# Nanobody variants against elongation factor 1-beta

The starting design is a nanobody that sits across strands and adjoining loops of its target, elongation factor 1-beta from Candidatus Marsarchaeota. Every structure and outcome here is computed, not measured in an assay.

Target sequence: MAKGKVVVVAKIYPKDINTDRNMILQLLSLKLNGIAEIKKVEEEPIAFGLVALKLHMVLPEDTEGGTDVIENAASSIELISNVEITHVYRL

Starting design: QLQLVESGGGLVQAGGSLRLSCTASGSTVYFGWFRQGPGKEREFVAAILVRFGLTYYADSVKGRFTISRDNAKNTLYLQMNSLKSEDTAVYYCAAESARGPSVRVWGKGTRVTVSS

The two are predicted to dock like this:
């Protein structure tokens, strides 16, 4: 039987208005290698020129720790000031 | 309707400090400070996302200015330290709503003059 998968949608807030969002994406992709697959990337204007990344990521539903793997990866990246998990749903 | 009232501007010597205040009459989640120097365009200074407490600064003021908010008083502050002549400007409080259209509301401004 095929394993179930979940989609985690997260907003990634850069450290500064001038933070390179492409660099954030590259670093996060490396940290999540073998853990989760980034399927969709959107940019969301927030306020005053700040733009957040909205990521749709796919990972096995039986991933130990659930969304913590996403949050831990993001917390290890100096360019990220906050991460917000907005949705979790099964495929 | 959201209204913003700035205060705290004045004349200060270079190297000195000044604290600006901005009182809001409505609710919002995004506050910022902008400034317009003589003959220049209005430029971003600092912003605070009250929902997460995240703060953002223009490179020219990092380490010298601190933005903060007192939610109980619905008041935004800008602490300006180590002031330089290039900080001379009219400082404007700004707000953007977390809901609906991203319309920016401005205060009237408060003048800061830094003398050498």
């Amino acid at each position: 039987m095929a394993k179930g998968k979940v989609v985690v949608v997260a907003k990634i807030y850069p450290k500064d208005i001038n933070t390179d969002r492409n660099m954030i994406l590259q670093l996060l992709s490396l940290k999540l290698n073998g853990i989760a697959e980034i399927k969709k990337v959107e940019e969301e204007p927030i306020a005053f020129g700040l733009v957040a990344l909205k990521l749709h990521m796919v990972l096995p539903e039986d991933t130990e720790g659930g969304t913590d793997v996403i949050e831990n990866a993001a917390s290890s990246i100096e360019l990220i000031s906050n991460v917000e998990i907005t949705h979790v749903y099964r495929l | 309707q959201l209204q913003l009232v700035e205060s705290g501007g004045g004349l200060v010597q270079a190297g000195g400090s000044l604290r600006l205040s901005c009182t809001a009459s409505g609710s919002t989640v995004y506050f910022g400070w902008f400034r317009q120097g003589p003959g220049k365009e209005r430029e971003f200074v600092a912003a605070i996302l009250v929902r997460f407490g995240l703060t953002y600064y223009a490179d020219s003021v990092k380490g010298r200015f601190t933005i903060s908010r007192d939610n109980a008083k619905n008041t935004l502050y800008l602490q300006m330290n180590s002031l330089k002549s290039e900080d001379t400007a009219v400082y404007y409080c700004a707000a953007e709503s977390a809901r609906g259209p991203s319309v920016r509301v401005w205060g009237k401004g408060t003048r800061v003059t830094v003398s050498s």

Numbering runs sequentially along each chain, without an antibody scheme. Binder residues Tyr30, Phe34, Ala47, Glu96 and Arg104 surround Phe48 on one target loop. Binder Phe44, Tyr56 and Lys62 meet a second target loop, Lys15 to Ile17, while binder Leu49, Arg51, Phe52 and Leu54 lie against the strands.

## 1. E96I

Binder Glu96 rests against target Ala47 and Phe48. In the prediction, E96I appears detrimental to binding. The mutant cannot be placed reliably, so its contacts are unknown, but a branched hydrocarbon may fit beside this loop less well than a flexible, polar glutamate.

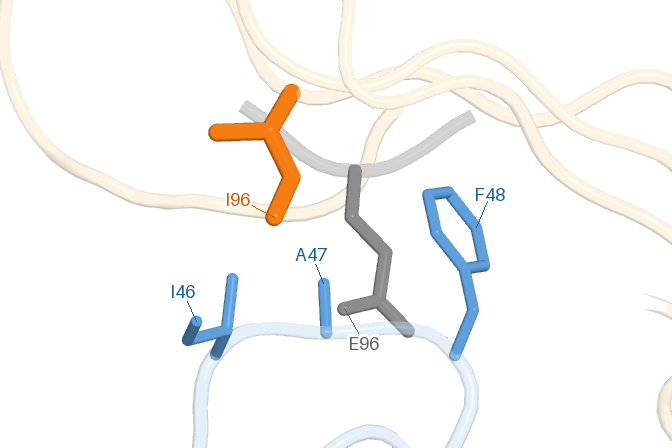
E96I beside target Ile46, Ala47 and Phe48, with the old side chain in gray, the new one in orange and target residues in blue. The close-ups each come from a single predicted structure, whose polar contacts are dashed; the text goes by what most predictions agree on, which may be fewer bonds.

## 2. R51W and A94G

Binder Arg51 forms a salt bridge with target Glu84, and binder Ala94 only grazes target Phe48. The R51W, A94G mutant is predicted to bind worse. Its position on the target is uncertain. Tryptophan cannot keep the salt bridge and glycine may loosen the binder's strand, so either change could be responsible.

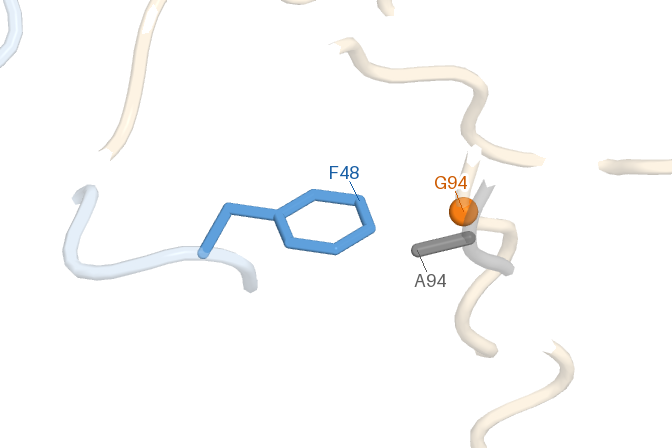
A94G beside target Phe48.

## 3. G32R

Binder Gly32 makes only marginal contact with target Phe48. The binder with G32R is predicted to underperform the running best. No dependable arrangement emerges, though a long, charged side chain plausibly crowds the space that the target's ring occupies.

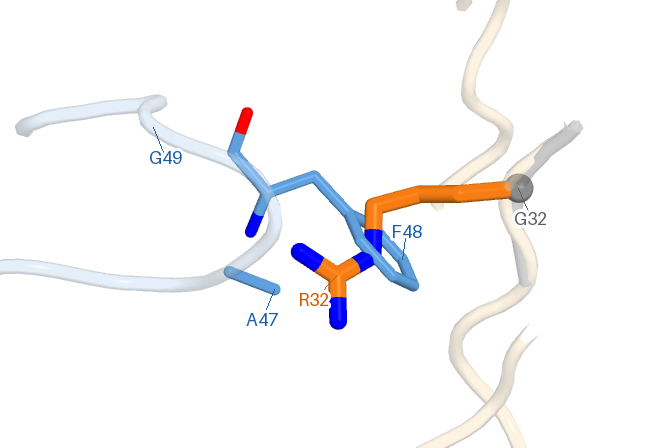
G32R, laid onto the earlier design's pose, with target Ala47, Phe48 and Gly49.

## 4. F31I and Y56H

Binder Phe31 just brushes target Phe48. Binder Tyr56 hydrogen-bonds to the backbone of target Pro14 and lies against target Lys15, Asp16 and Leu50. Swapping in F31I and Y56H is expected to leave a weaker binder. The modelled complex is too uncertain to read. Histidine may fall short of the backbone that tyrosine reaches, but its effect cannot be separated from that of F31I.

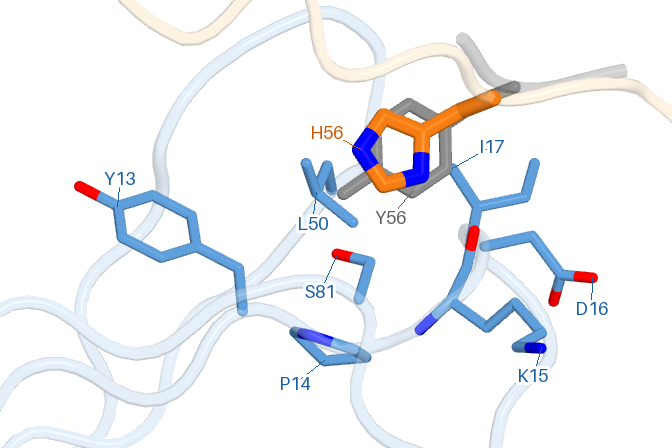
Y56H with target Tyr13 to Ile17, Leu50 and Ser81.

## 5. Y56L

This change alone replaces binder Tyr56, which spans target Pro14 to Asp16 and Leu50. In the Y56L mutant, predicted recognition of the target is poorer. Its placement is unresolved. Leucine is hydrophobic but has neither ring nor hydroxyl, which suggests that this site needs more than a greasy side chain.

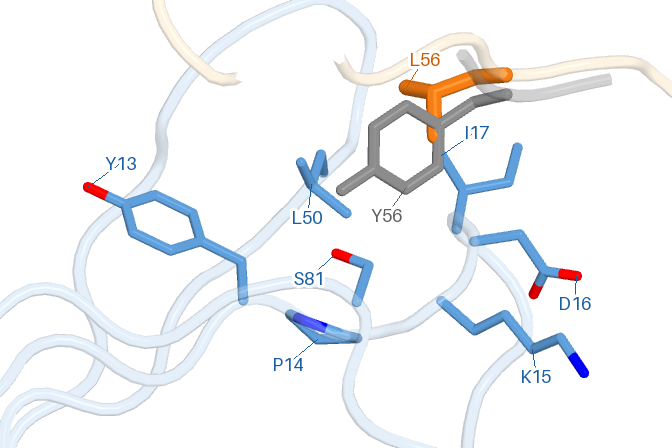
Y56L with target Tyr13 to Ile17, Leu50 and Ser81.

## 6. Y30A

Binder Tyr30 covers target Ile46, Ala47 and Phe48. Y30A appears highly beneficial to predicted binding, and this mutant becomes the running best.

Binder Ala30 keeps only the contact with target Phe48, and binder Ala94 now meets that ring too. The likely explanation is that tyrosine holds the target loop away, while a methyl group lets it settle further into the binder. A side chain can touch much of a loop and still be in its way.

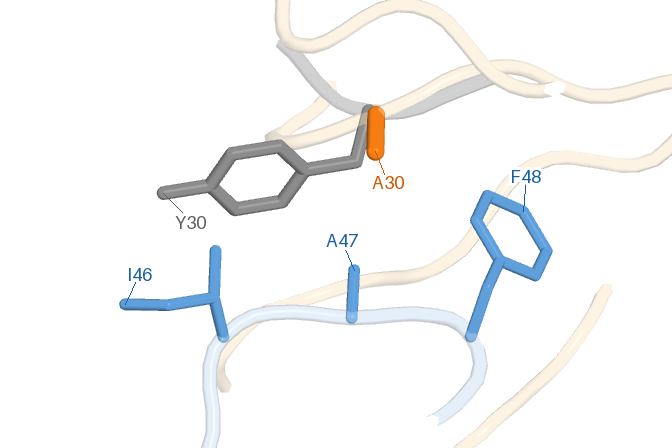
Y30A beside target Ile46, Ala47 and Phe48.

## 7. L49H and R51N

In the running best, binder Leu49 sits among target Tyr13, Ile46 and Leu50, and binder Arg51 pairs with target Glu84. The L49H, R51N mutant is predicted to bind far worse. It has no trustworthy placement. Putting a polar ring in a hydrophobic patch and removing a salt bridge could both contribute.

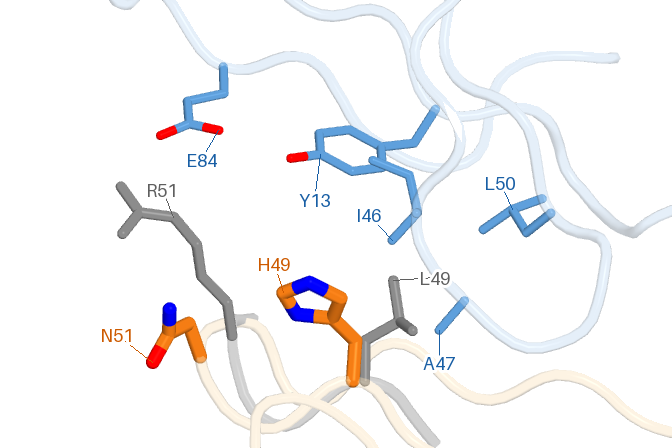
L49H and R51N with target Tyr13, Ile46, Ala47, Leu50 and Glu84.

## 8. V29E and F52H

Binder Val29 skims target Ile46, while binder Phe52 leans on target Tyr13 and Glu84. The binder with V29E and F52H is predicted to outbind the running best, and both changes carry forward.

Binder Glu29 makes no consistent target contact. Binder His52 stays against target Tyr13 and hydrogen-bonds to target Glu84, so a polar ring may suit that carboxylate better, although neither change is tested alone. The gain comes even though binder Arg51 now lies near another positive charge, target Lys11.

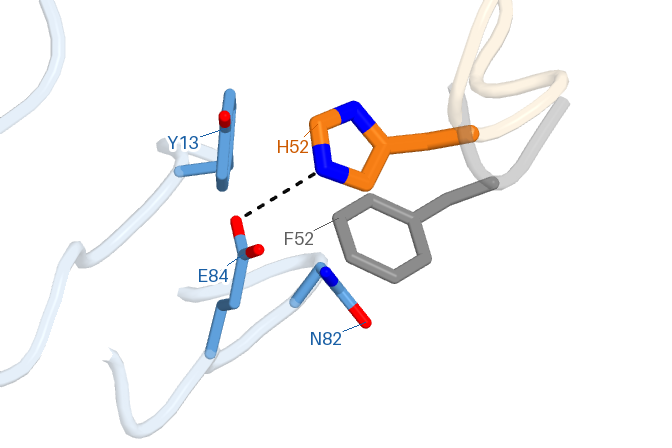
F52H with target Tyr13, Asn82 and Glu84.

## 9. H52L and A98N

Binder His52 touches target Tyr13 and bonds to target Glu84, and binder Ala98 rests on target Ile46. Swapping in H52L and A98N is expected to give a stronger binder, which becomes the running best.

Binder Leu52 retains only target Tyr13, and binder Asn98 has no lasting partner on the target. These contacts do not explain the gain, but they suggest that the histidine's hydrogen bond is dispensable.

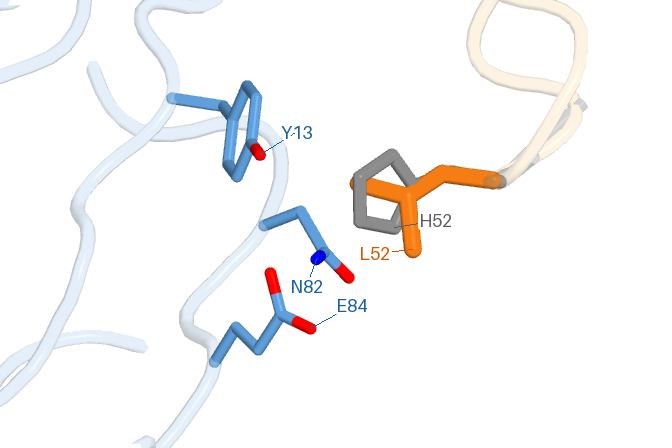
H52L with target Tyr13, Asn82 and Glu84.

## 10. A47Y and R104E

Binder Ala47 and Arg104 both border target Phe48. In the A47Y, R104E mutant, computed recognition of the target is much poorer.

Both new residues still touch that ring, and binder Tyr47 also reaches target Ile17 and hydrogen-bonds to the backbone of target Ala47. Added contacts are thus no guarantee of improvement. Crowding by tyrosine or the charge reversal at binder position 104 may outweigh them.

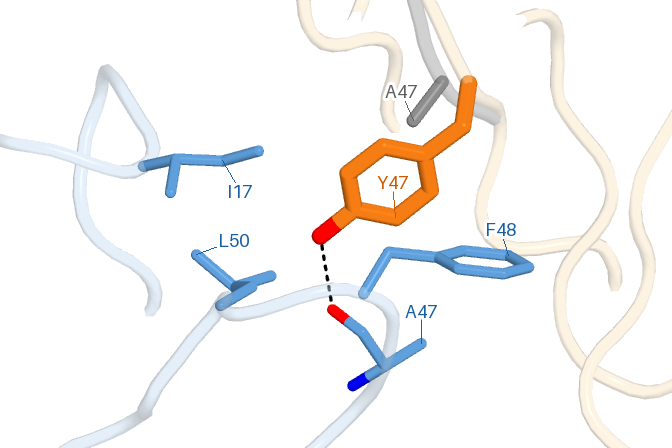
Binder change A47Y with target Ile17, Ala47, Phe48 and Leu50.

## 11. R51Y

Binder Arg51 bridges to target Glu84 while sitting close to the like charge of target Lys11. As modelled, R51Y appears detrimental to binding. Binder Tyr51 finds no stable contact with the target. This single change suggests that the salt bridge is worth more than relief from the nearby repulsion.

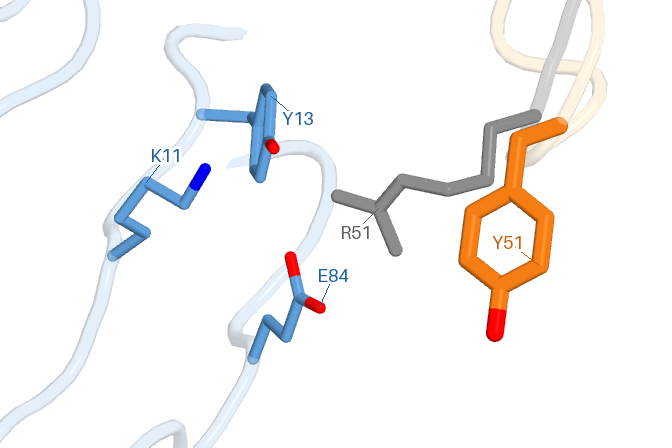
R51Y with target Lys11, Tyr13 and Glu84.

## 12. L49Y and Y56A

Binder Leu49 contacts target Tyr13, Ile46 and Leu50. In the running best, binder Tyr56 lines target Lys15 to Ile17 and Leu50, with hydrogen bonds to target Ser81 and the Pro14 backbone. The L49Y, Y56A mutant is predicted to bind worse.

Binder Ala56 reaches only target Ile17. Binder Tyr49 meets target Ala47 and Leu50 and hydrogen-bonds to the former's backbone. Elsewhere, binder Leu54 trades target Tyr13 and Asn82 for Ser81, binder Arg51 bonds to target Tyr13, and binder Glu29 touches target Ile46. The interface seems to rearrange without recovering what the two original residues supply.

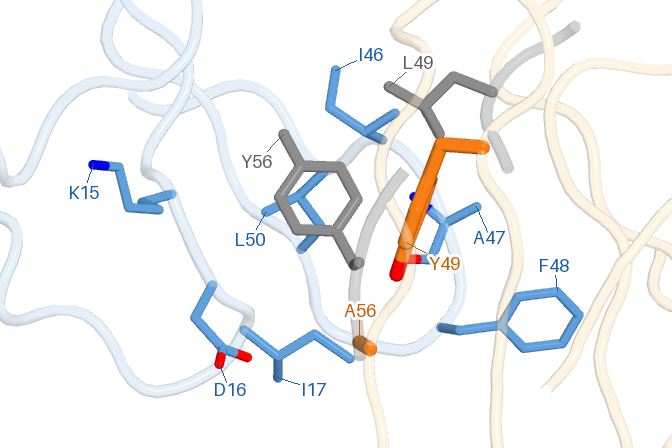
Y56A and L49Y with target Lys15 to Ile17, Ile46 to Phe48, and Leu50.

## 13. A30W

Binder Ala30 touches only target Phe48. The binder with A30W is computed to underperform the running best.

Binder Trp30 spreads over target Ile46, Ala47, Phe48 and Leu50. New contacts appear elsewhere too, but binder Leu49 loses target Ile46 and Leu50. The large ring probably displaces a well-fitted neighbour, consistent with tyrosine also faring worse than alanine here.

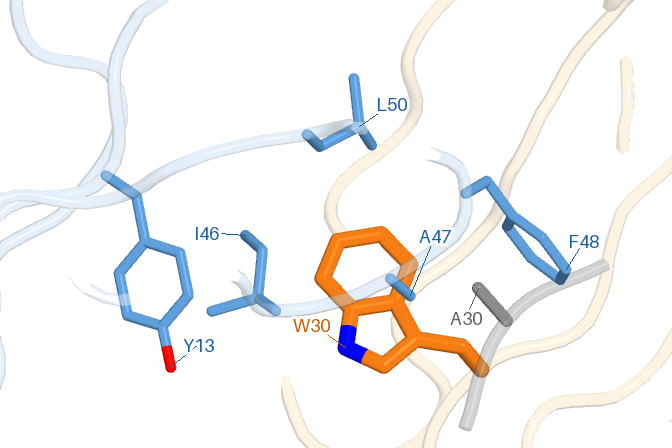
A30W with target Tyr13, Ile46, Ala47, Phe48 and Leu50.

## 14. E96F

In the running best, binder Glu96 lies along target Ala47 and Phe48 and hydrogen-bonds to the latter's backbone. Swapping in E96F is expected to leave a far weaker binder.

Binder Phe96 touches the same residues but cannot form the bond, and binder Arg104 loses contact with target Phe48. Together with E96I, this suggests that the loop's backbone needs a polar partner, however hydrophobic its side chains are.

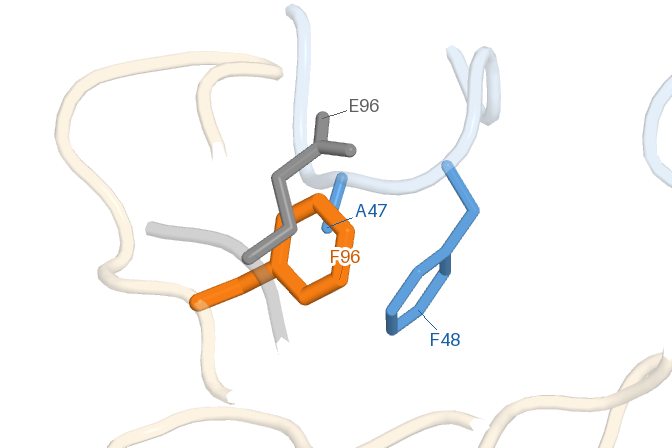
E96F beside target Ala47 and Phe48.

## 15. L54W and A94L

Binder Leu54 rests on target Tyr13 and Asn82, and binder Ala94 on target Phe48. In the L54W, A94L mutant, predicted recognition is far poorer.

Both larger residues keep their partners, but other contacts disappear: binder Phe34 leaves target Phe48, binder Leu49 leaves target Leu50, and binder Tyr56 loses its bond to target Pro14. Binder Asp59 also approaches the like-charged target Asp16. Extra bulk at either position may push the surfaces out of register.

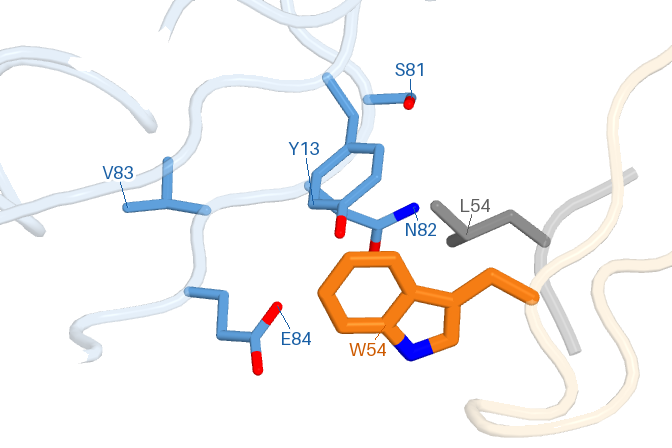
L54W with target Tyr13 and Ser81 to Glu84.

## 16. Y56L

This change recurs on the current running best, where binder Tyr56 bonds to target Pro14 and Ser81 and lines target Lys15 to Ile17 and Leu50. Y56L appears severely detrimental to predicted binding.

Binder Leu56 retains only target Leu50, which binder Leu49 no longer touches, and binder Asp59 nears target Asp16. Losing the hydrogen bonds and the ring's fit along the loop is the likely cause. The smaller setback in mutant 12, which also lacks this tyrosine, may reflect partial compensation by L49Y.

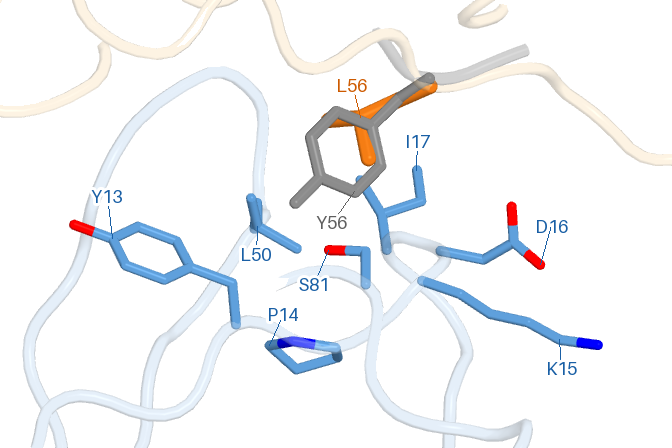
Y56L with target Tyr13 to Ile17, Leu50 and Ser81.

## 17. A30I and R51N

Binder Ala30 meets target Phe48, and binder Arg51 pairs with target Glu84 near target Lys11. The A30I, R51N mutant is predicted to bind much worse.

Binder Ile30 covers target Ile46, Ala47 and Phe48, as tyrosine does in the starting design, and binder Phe44 gains contact with target Phe48. Binder Asn51 has no persistent target partner. Renewed crowding and the lost salt bridge probably both count, given the single changes at these positions.

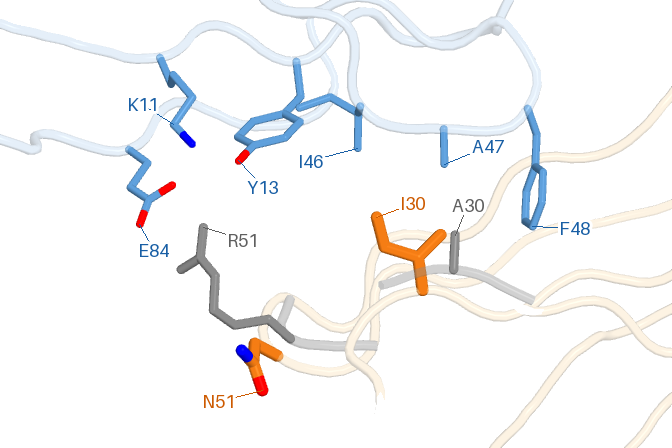
A30I and R51N with target Lys11, Tyr13, Ile46 to Phe48, and Glu84.

## The overall best design

Mutant 9 ranks highest. It differs from the start by V29E, Y30A, F52L and A98N, has a confidently modelled interface, and is predicted to bind far better than the starting design.

Final sequence: QLQLVESGGGLVQAGGSLRLSCTASGSTEAFGWFRQGPGKEREFVAAILVRLGLTYYADSVKGRFTISRDNAKNTLYLQMNSLKSEDTAVYYCAAESNRGPSVRVWGKGTRVTVSS

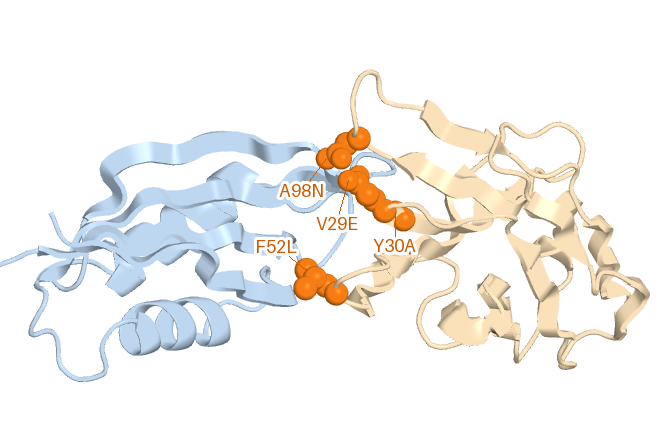
The whole final complex, with the target in pale blue, the binder in pale orange and side chains that differ from the start as orange spheres.

## What this target wants from a binder

The predictions favor an uncrowded pocket for target Phe48, lined by the binder's small Ala30, Ala47 and Ala94 together with Phe34 and Arg104. The evidence is clearest at binder position 30, where alanine beats both tyrosine and tryptophan; positions 47, 94 and 104 change only alongside others. Nearby, binder Gly32 is preferred to arginine.

They also favor polar groups that reach the target's backbone: binder Glu96 at target Phe48, and binder Tyr56 at target Pro14, with its ring along the adjoining loop. Over the strands, the best design places binder leucines 49, 52 and 54 around target Tyr13 and pairs binder Arg51 with target Glu84. Binder Phe44 against target Ile17 and the salt bridge from binder Lys62 to target Asp16 persist, but are untested.

The predictions argue against adding bulk around target Phe48, putting purely hydrophobic residues at binder positions 56 or 96, and giving up the arginine at binder position 51.